# Mutating a minibinder against a DUF1826 protein

The target is a DUF1826 domain-containing protein from Alphaproteobacteria.

Target sequence: MQPERSVGVARLIAADLHPGAQRLSRTSLEAGPISLLPRTLEPFILHAIDSIPVAALPCLRLEGTGFSMKAALHGAFIASEFAPDWLADWMSDDIAFLAHLFQDLTGAQTVQVRLEAVDDDGCRRFHADAVHFRLVTTYRGPGTQWISPRALCGRAPASPVSREAIRQLDRGTVAILRGSKGETPERPSLLHRSPPIEGSNIVRLFLAIDDAADHDHSTQEKSHDQ

Starting binder sequence: MVVVDLGIPKIAYHFLMEARRGGEERLRRVAEEVLEDPERYVDELRAAFRELRGRDPTEEELEELKDKVVGFARRLLEEYEAAAR

Every complex described here is a computed model, so the binding outcomes are predictions rather than measurements.

## Isoleucine at 2, phenylalanine at 64

What happens when the binder gets isoleucine in place of Val2 and phenylalanine in place of Glu64? Computed binding goes up. Val2 has no stable partner, whereas Ile2, in the binder's N-terminal loop, forms backbone hydrogen bonds with target Ile34 and Leu36 and rests against Ser35. On helix 4, Phe64 keeps the glutamate's contact with target Arg23 and adds Leu24, a natural partner for a nonpolar ring. Either mutation could be responsible, and both carry forward.

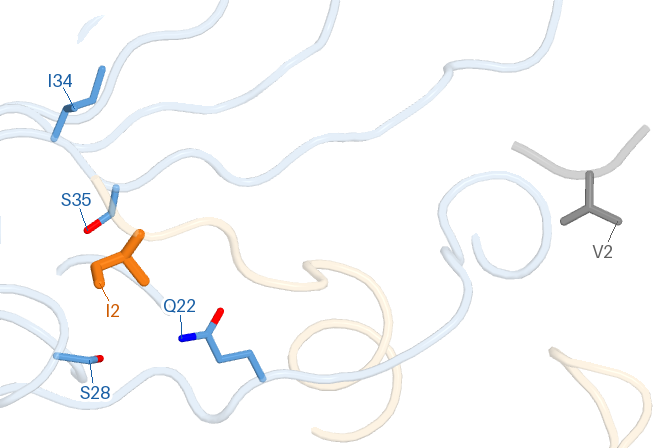
Isoleucine (orange) in place of Val2 (gray, overlaid on the new pose), with target Gln22, Ser28, Ile34 and Ser35 in blue. The close-ups each come from a single predicted structure, whose polar contacts are dashed; the text goes by what most predictions agree on, which may be fewer bonds.

## Isoleucine at 13, threonine at 75

How does isoleucine in place of Tyr13 fare alongside threonine in place of Arg75? The predicted effect is strongly negative, with no reliable placement for the binder. Tyr13 on helix 1 lies against target Phe97 and His100, while Arg75 on helix 4 reaches target Gln103 and Gln109. Shorter, beta-branched replacements may lack that reach, and they generally suit helices less well.

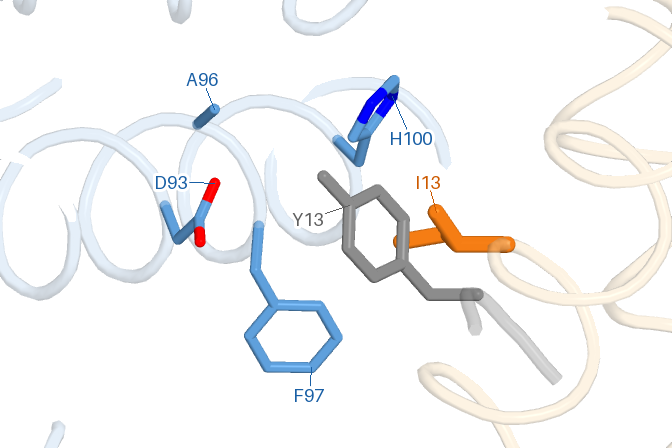
Isoleucine in place of Tyr13, with target Asp93, Ala96, Phe97 and His100.

## Tyrosine at 4

What does tyrosine in place of Val4 do? This candidate outperforms the best design so far in silico and replaces it. The loop residue keeps its backbone hydrogen bond to target Leu36 and its contact with Leu24. It now also touches target Gln22, Arg23, Ser28 and Ser35, hydrogen bonding to the Ser28 backbone. In this setting, that seems to outweigh contacts lost by the binder's first three residues.

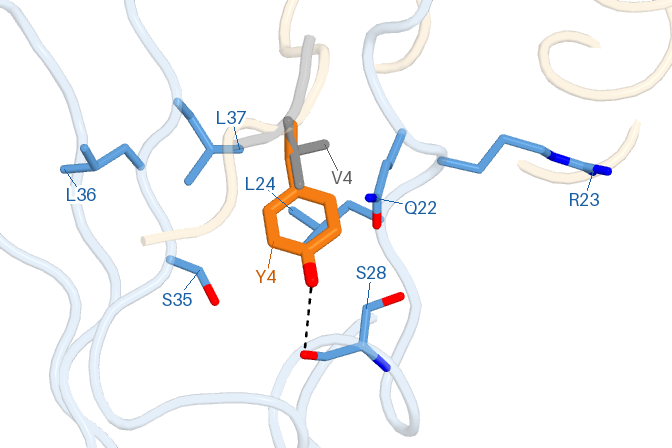
Tyrosine in place of Val4, with target Gln22, Leu24, Ser28, Ser35 and Leu36.

## Arginine at 10, leucine at 72

What about arginine in place of Lys10 with leucine in place of Phe72? The predicted effect is positive, and both mutations stay. On helix 1, Arg10 retains the salt bridge to target Asp94 and adds another to Asp93, plus a contact with Leu12. Its broad charged group may suit these neighboring acids. On helix 4, Leu72 keeps target His100 but gives up Leu101 and Asp104. The two contributions cannot be separated.

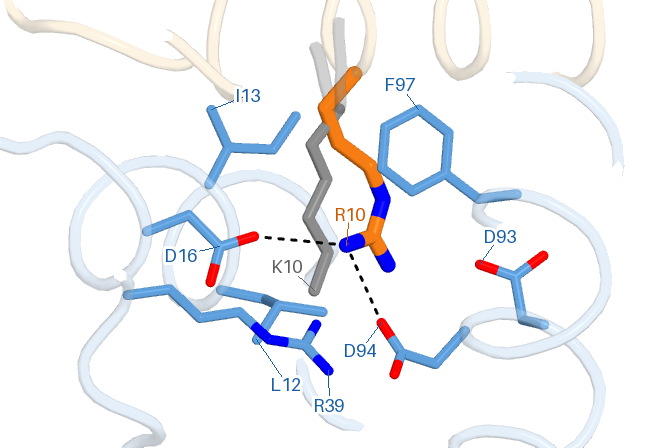
Arginine in place of Lys10, with target Leu12, Arg39, Asp93, Asp94 and Phe97.

## Phenylalanine at 14

How does the design respond to phenylalanine in place of His14? Computed binding goes down, so histidine stays. Neither residue at this helix 1 position holds a lasting contact with the target. Binder Glu60 even gains a hydrogen bond to target Arg23, so the contacts do not explain the decline.

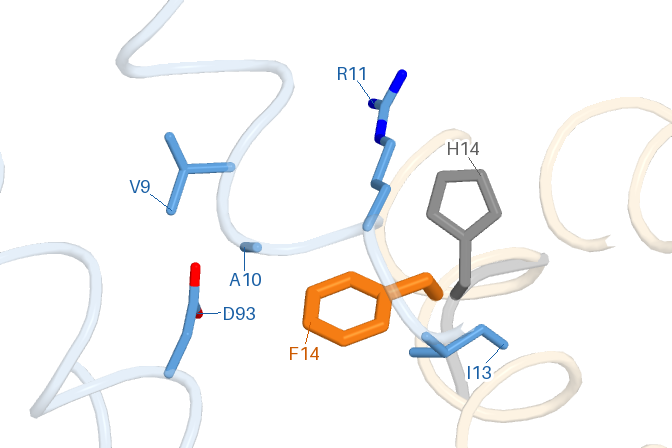
Phenylalanine in place of His14, with target Val9, Arg11, Ile13 and Asp93.

## Glycine at 10, glutamate at 53

What follows from glycine in place of Arg10 and glutamate in place of Arg53? The candidate underperforms badly in silico and yields no trustworthy complex. Glycine cannot form the salt bridges to target Asp93 and Asp94, and it tends to loosen helices. Glutamate reverses the charge of a helix 3 residue that rests on target Leu17. Either change could contribute, and neither is kept.

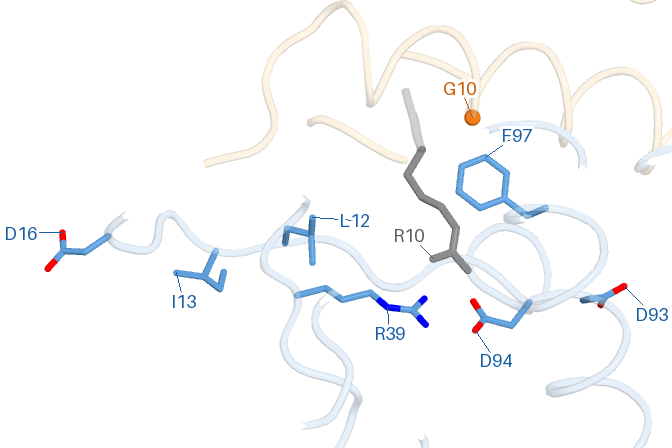
Glycine in place of Arg10, with target Leu12, Asp93, Asp94 and Phe97.

## Alanine at 68

What is the effect of alanine in place of Lys68? Computed binding falls sharply, and the candidate is set aside. Helix 4 loses a salt bridge to target Asp104. Farther away, binder Tyr4 loses touch with target Leu37, and binder Tyr13 with target Asp93. The cost in this design may reflect those wider adjustments as well as the missing charge pair.

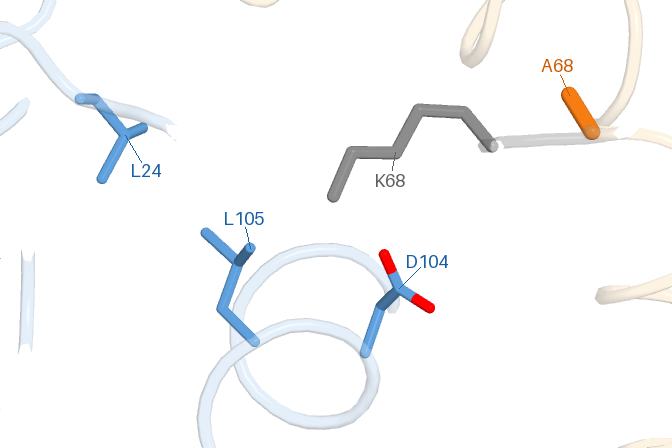
Alanine in place of Lys68, with target Leu24, Asp104 and Leu105.

## Valine at 4

And valine in place of Tyr4, restoring the starting residue? The predicted effect is negative, so tyrosine remains. Valine preserves the backbone bond to target Leu36 and contacts with Leu24 and Leu37, but misses Gln22, Ser28 and Ser35. Binder Tyr13 also loses its hydrogen bond to target Asp93. Between these two side chains, tyrosine appears to fit the site better.

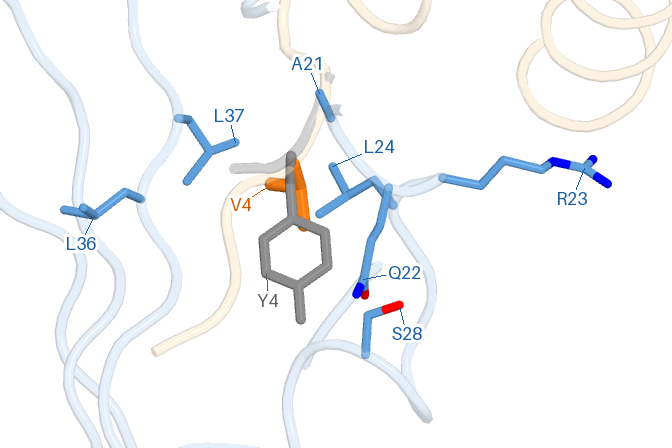
Valine in place of Tyr4, with target Gln22, Leu24, Ser28, Leu36 and Leu37.

## Tyrosine at 1, threonine at 64

Where do tyrosine in place of Met1 and threonine in place of Phe64 lead? Computed binding goes far down, and both are discarded. Flexible Met1 touches target Leu36 and Trp146, while Tyr1 keeps only Leu36. The small, polar Thr64 loses the ring's contacts with target Arg23 and Leu24. The binder also shifts, and its Asp5 loses a backbone bond to target Gln22. Thinner packing at two sites may let it slide.

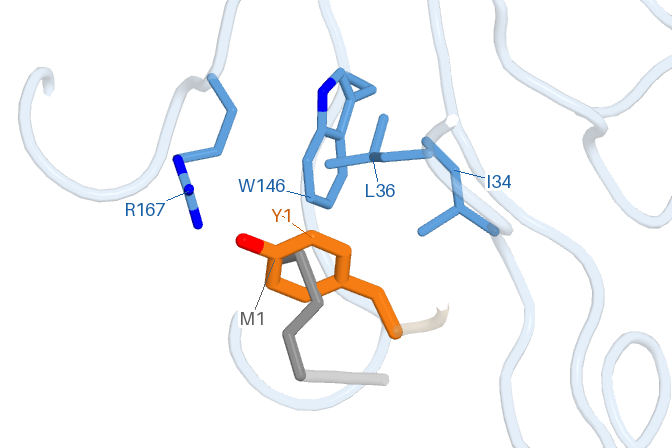
Tyrosine in place of Met1, with target Ile34, Leu36, Trp146 and Arg167.

## Isoleucine at 3, serine at 5

How do isoleucine in place of Val3 and serine in place of Asp5 perform? They greatly underperform the best design so far in silico, leaving the binder's position uncertain. Both original loop residues form backbone hydrogen bonds with target Gln22, and Val3 nestles against target Ala21 and Pro38. The replacements have the same backbone groups, so the trouble may be crowding or an altered loop shape.

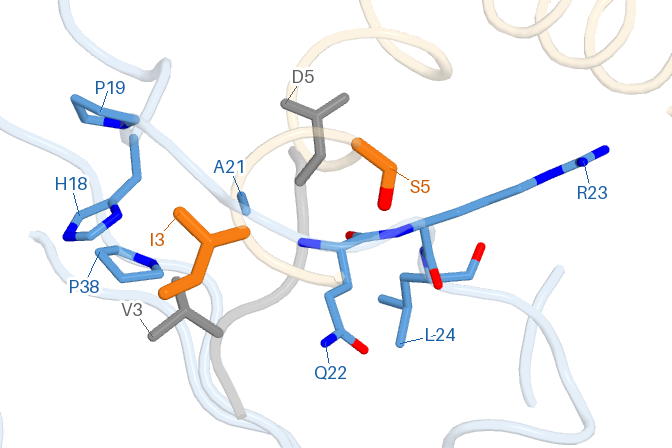
Isoleucine in place of Val3 and serine in place of Asp5, overlaid on the earlier pose, with target Ala21, Gln22 and Pro38.

## Isoleucine at 20, glutamate at 76

What comes of isoleucine in place of Arg20 and glutamate in place of Leu76? The predicted effect is large and negative, and no convincing bound arrangement emerges. Both original residues meet target Phe67: Arg20 grazes it from helix 1, and Leu76 sits against it from helix 4. A charged carboxylate is plausibly a poor neighbor for that ring, though Ile20 may share the blame.

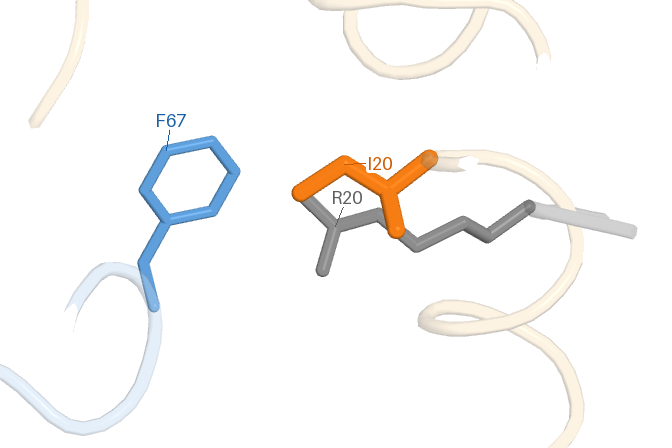
Isoleucine in place of Arg20, with target Phe67.

## Histidine at 64, phenylalanine at 76

What happens with histidine in place of Phe64 and phenylalanine in place of Leu76? Computed binding is essentially unchanged, so the best design so far stands. His64 keeps target Arg23 but loses Leu24, while Phe76 takes over leucine's contact with target Phe67. The two helix 4 mutations could each be neutral, or their effects could cancel.

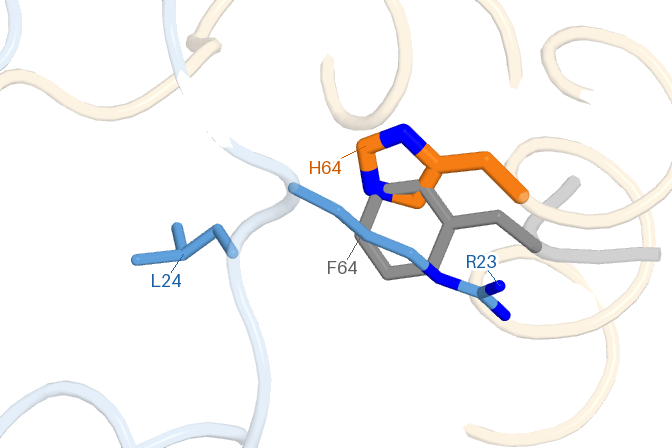
Histidine in place of Phe64, with target Arg23 and Leu24.

## Arginine at 5, leucine at 67

How about arginine in place of Asp5 and leucine in place of Asp67? Computed binding drops steeply, with no dependable model of the complex, and neither is adopted. Asp5 pairs with the backbone of target Gln22, and Asp67 on helix 4 just brushes target Arg23. Removing two negative charges and adding a positive one may be unfavorable near that arginine.

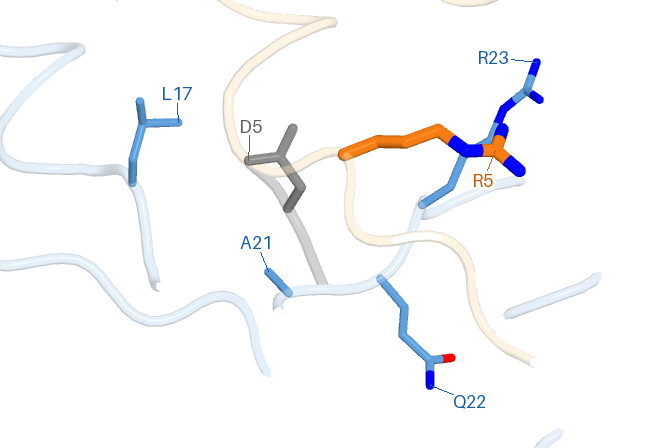
Arginine in place of Asp5, overlaid on the earlier pose, with target Leu17, Ala21, Gln22 and Arg23.

## Tyrosine at 53, phenylalanine at 76

What do tyrosine in place of Arg53 and phenylalanine in place of Leu76 do together? The predicted effect is positive, making this the best design so far. The partners are unchanged: Tyr53 touches target Leu17, and Phe76 touches target Phe67. Aromatic rings may cover these nonpolar side chains more fully. Phe76 also appears in the earlier neutral pair, but neither mutation is tested alone.

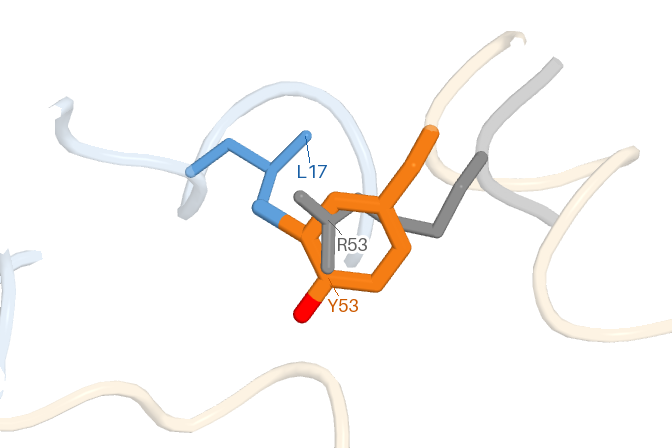
Tyrosine in place of Arg53, with target Leu17.

## Glycine at 4, alanine at 68

What results from glycine in place of Tyr4 with alanine in place of Lys68? The candidate outperforms the best design so far in silico, and both mutations carry forward. Gly4 keeps only the backbone bond to target Leu36, and Ala68 gives up the salt bridge to target Asp104. Meanwhile, binder Ile2 gains target Gln22 and Leu24, and binder Asp67 meets target Arg23 as binder Glu60 lets go.

This is surprising, since Val4 and Ala68 each lower computed binding in earlier candidates. Glycine may leave room for Ile2 to settle onto surface that tyrosine covered, but the contacts do not fully explain the reversal.

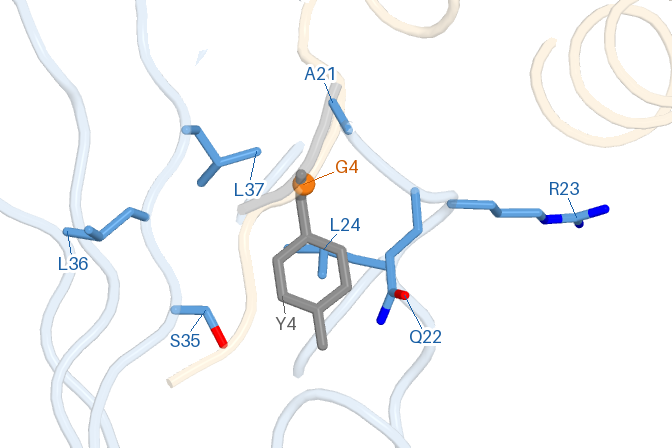
Glycine in place of Tyr4, with target Gln22, Leu24, Ser35 and Leu36.

## Asparagine at 4, proline at 5

How does the loop respond to asparagine in place of Gly4 and proline in place of Asp5? The predicted effect is strongly negative, and both are dropped. The binder moves, with Asn4 bonding to the backbone of target His18 instead of Leu36. Pro5 lies against target Leu37 and Pro38, and the bond to target Gln22 disappears. Proline's rigid ring and missing amide hydrogen could disrupt the pairing, although asparagine may contribute too.

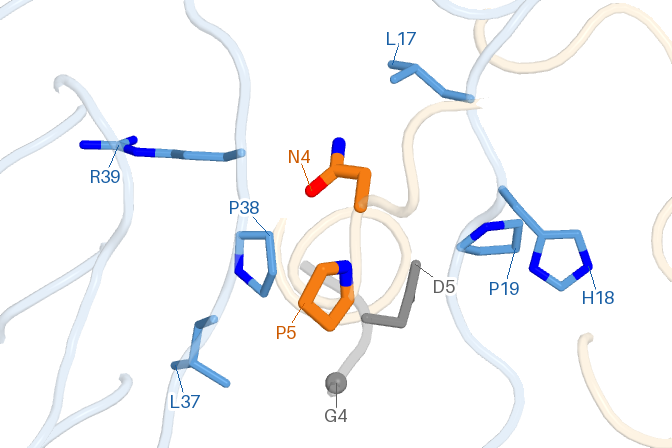
Asparagine in place of Gly4 and proline in place of Asp5, with the old binder overlaid on the new pose beside target Leu17, His18, Leu37 and Pro38.

## What this target wants from a binder

The best design overall carries Ile2, Gly4, Arg10, Tyr53, Phe64, Ala68, Leu72 and Phe76. It far outperforms the starting design in silico, and its interface is predicted with confidence.

Final binder sequence: MIVGDLGIPRIAYHFLMEARRGGEERLRRVAEEVLEDPERYVDELRAAFRELYGRDPTEEELEFLKDAVVGLARRFLEEYEAAAR

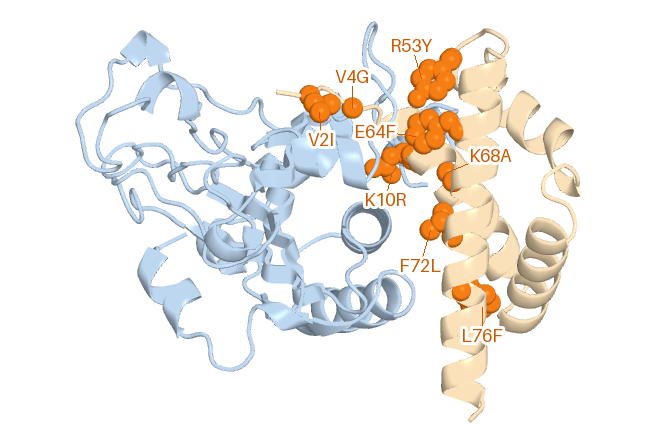
The final complex, with the target in pale blue, the binder in pale orange and side chains that differ from the start as orange spheres.

The predictions favor an N-terminal loop whose residues 2 to 5 pair with the backbone of target Gln22, Ile34 and Leu36, supported by nonpolar Met1, Ile2 and Val3. At position 4, tyrosine is preferred to valine, and glycine does well alongside Ala68.

On helix 1, the favored design sets Leu6, Pro9 and aromatic Tyr13 against target Phe97, while Arg10 pairs with target Asp16 and Asp94. Rings at binder positions 53, 64 and 76 cover target Leu17, Arg23 and Phe67, respectively. Binder Asp67 and Arg75 supply opposite charges for target Arg23 and Asp104.

The predictions disfavor phenylalanine at 14. They also disfavor candidates that replace Asp5, strip the side chain from 10, put beta-branched residues at 13, 64 or 75, or place an acid at 76, though all of that evidence comes from paired mutations. Position 68 depends on context: alanine is predicted to be very costly alone in an earlier design, yet it belongs to the best combination.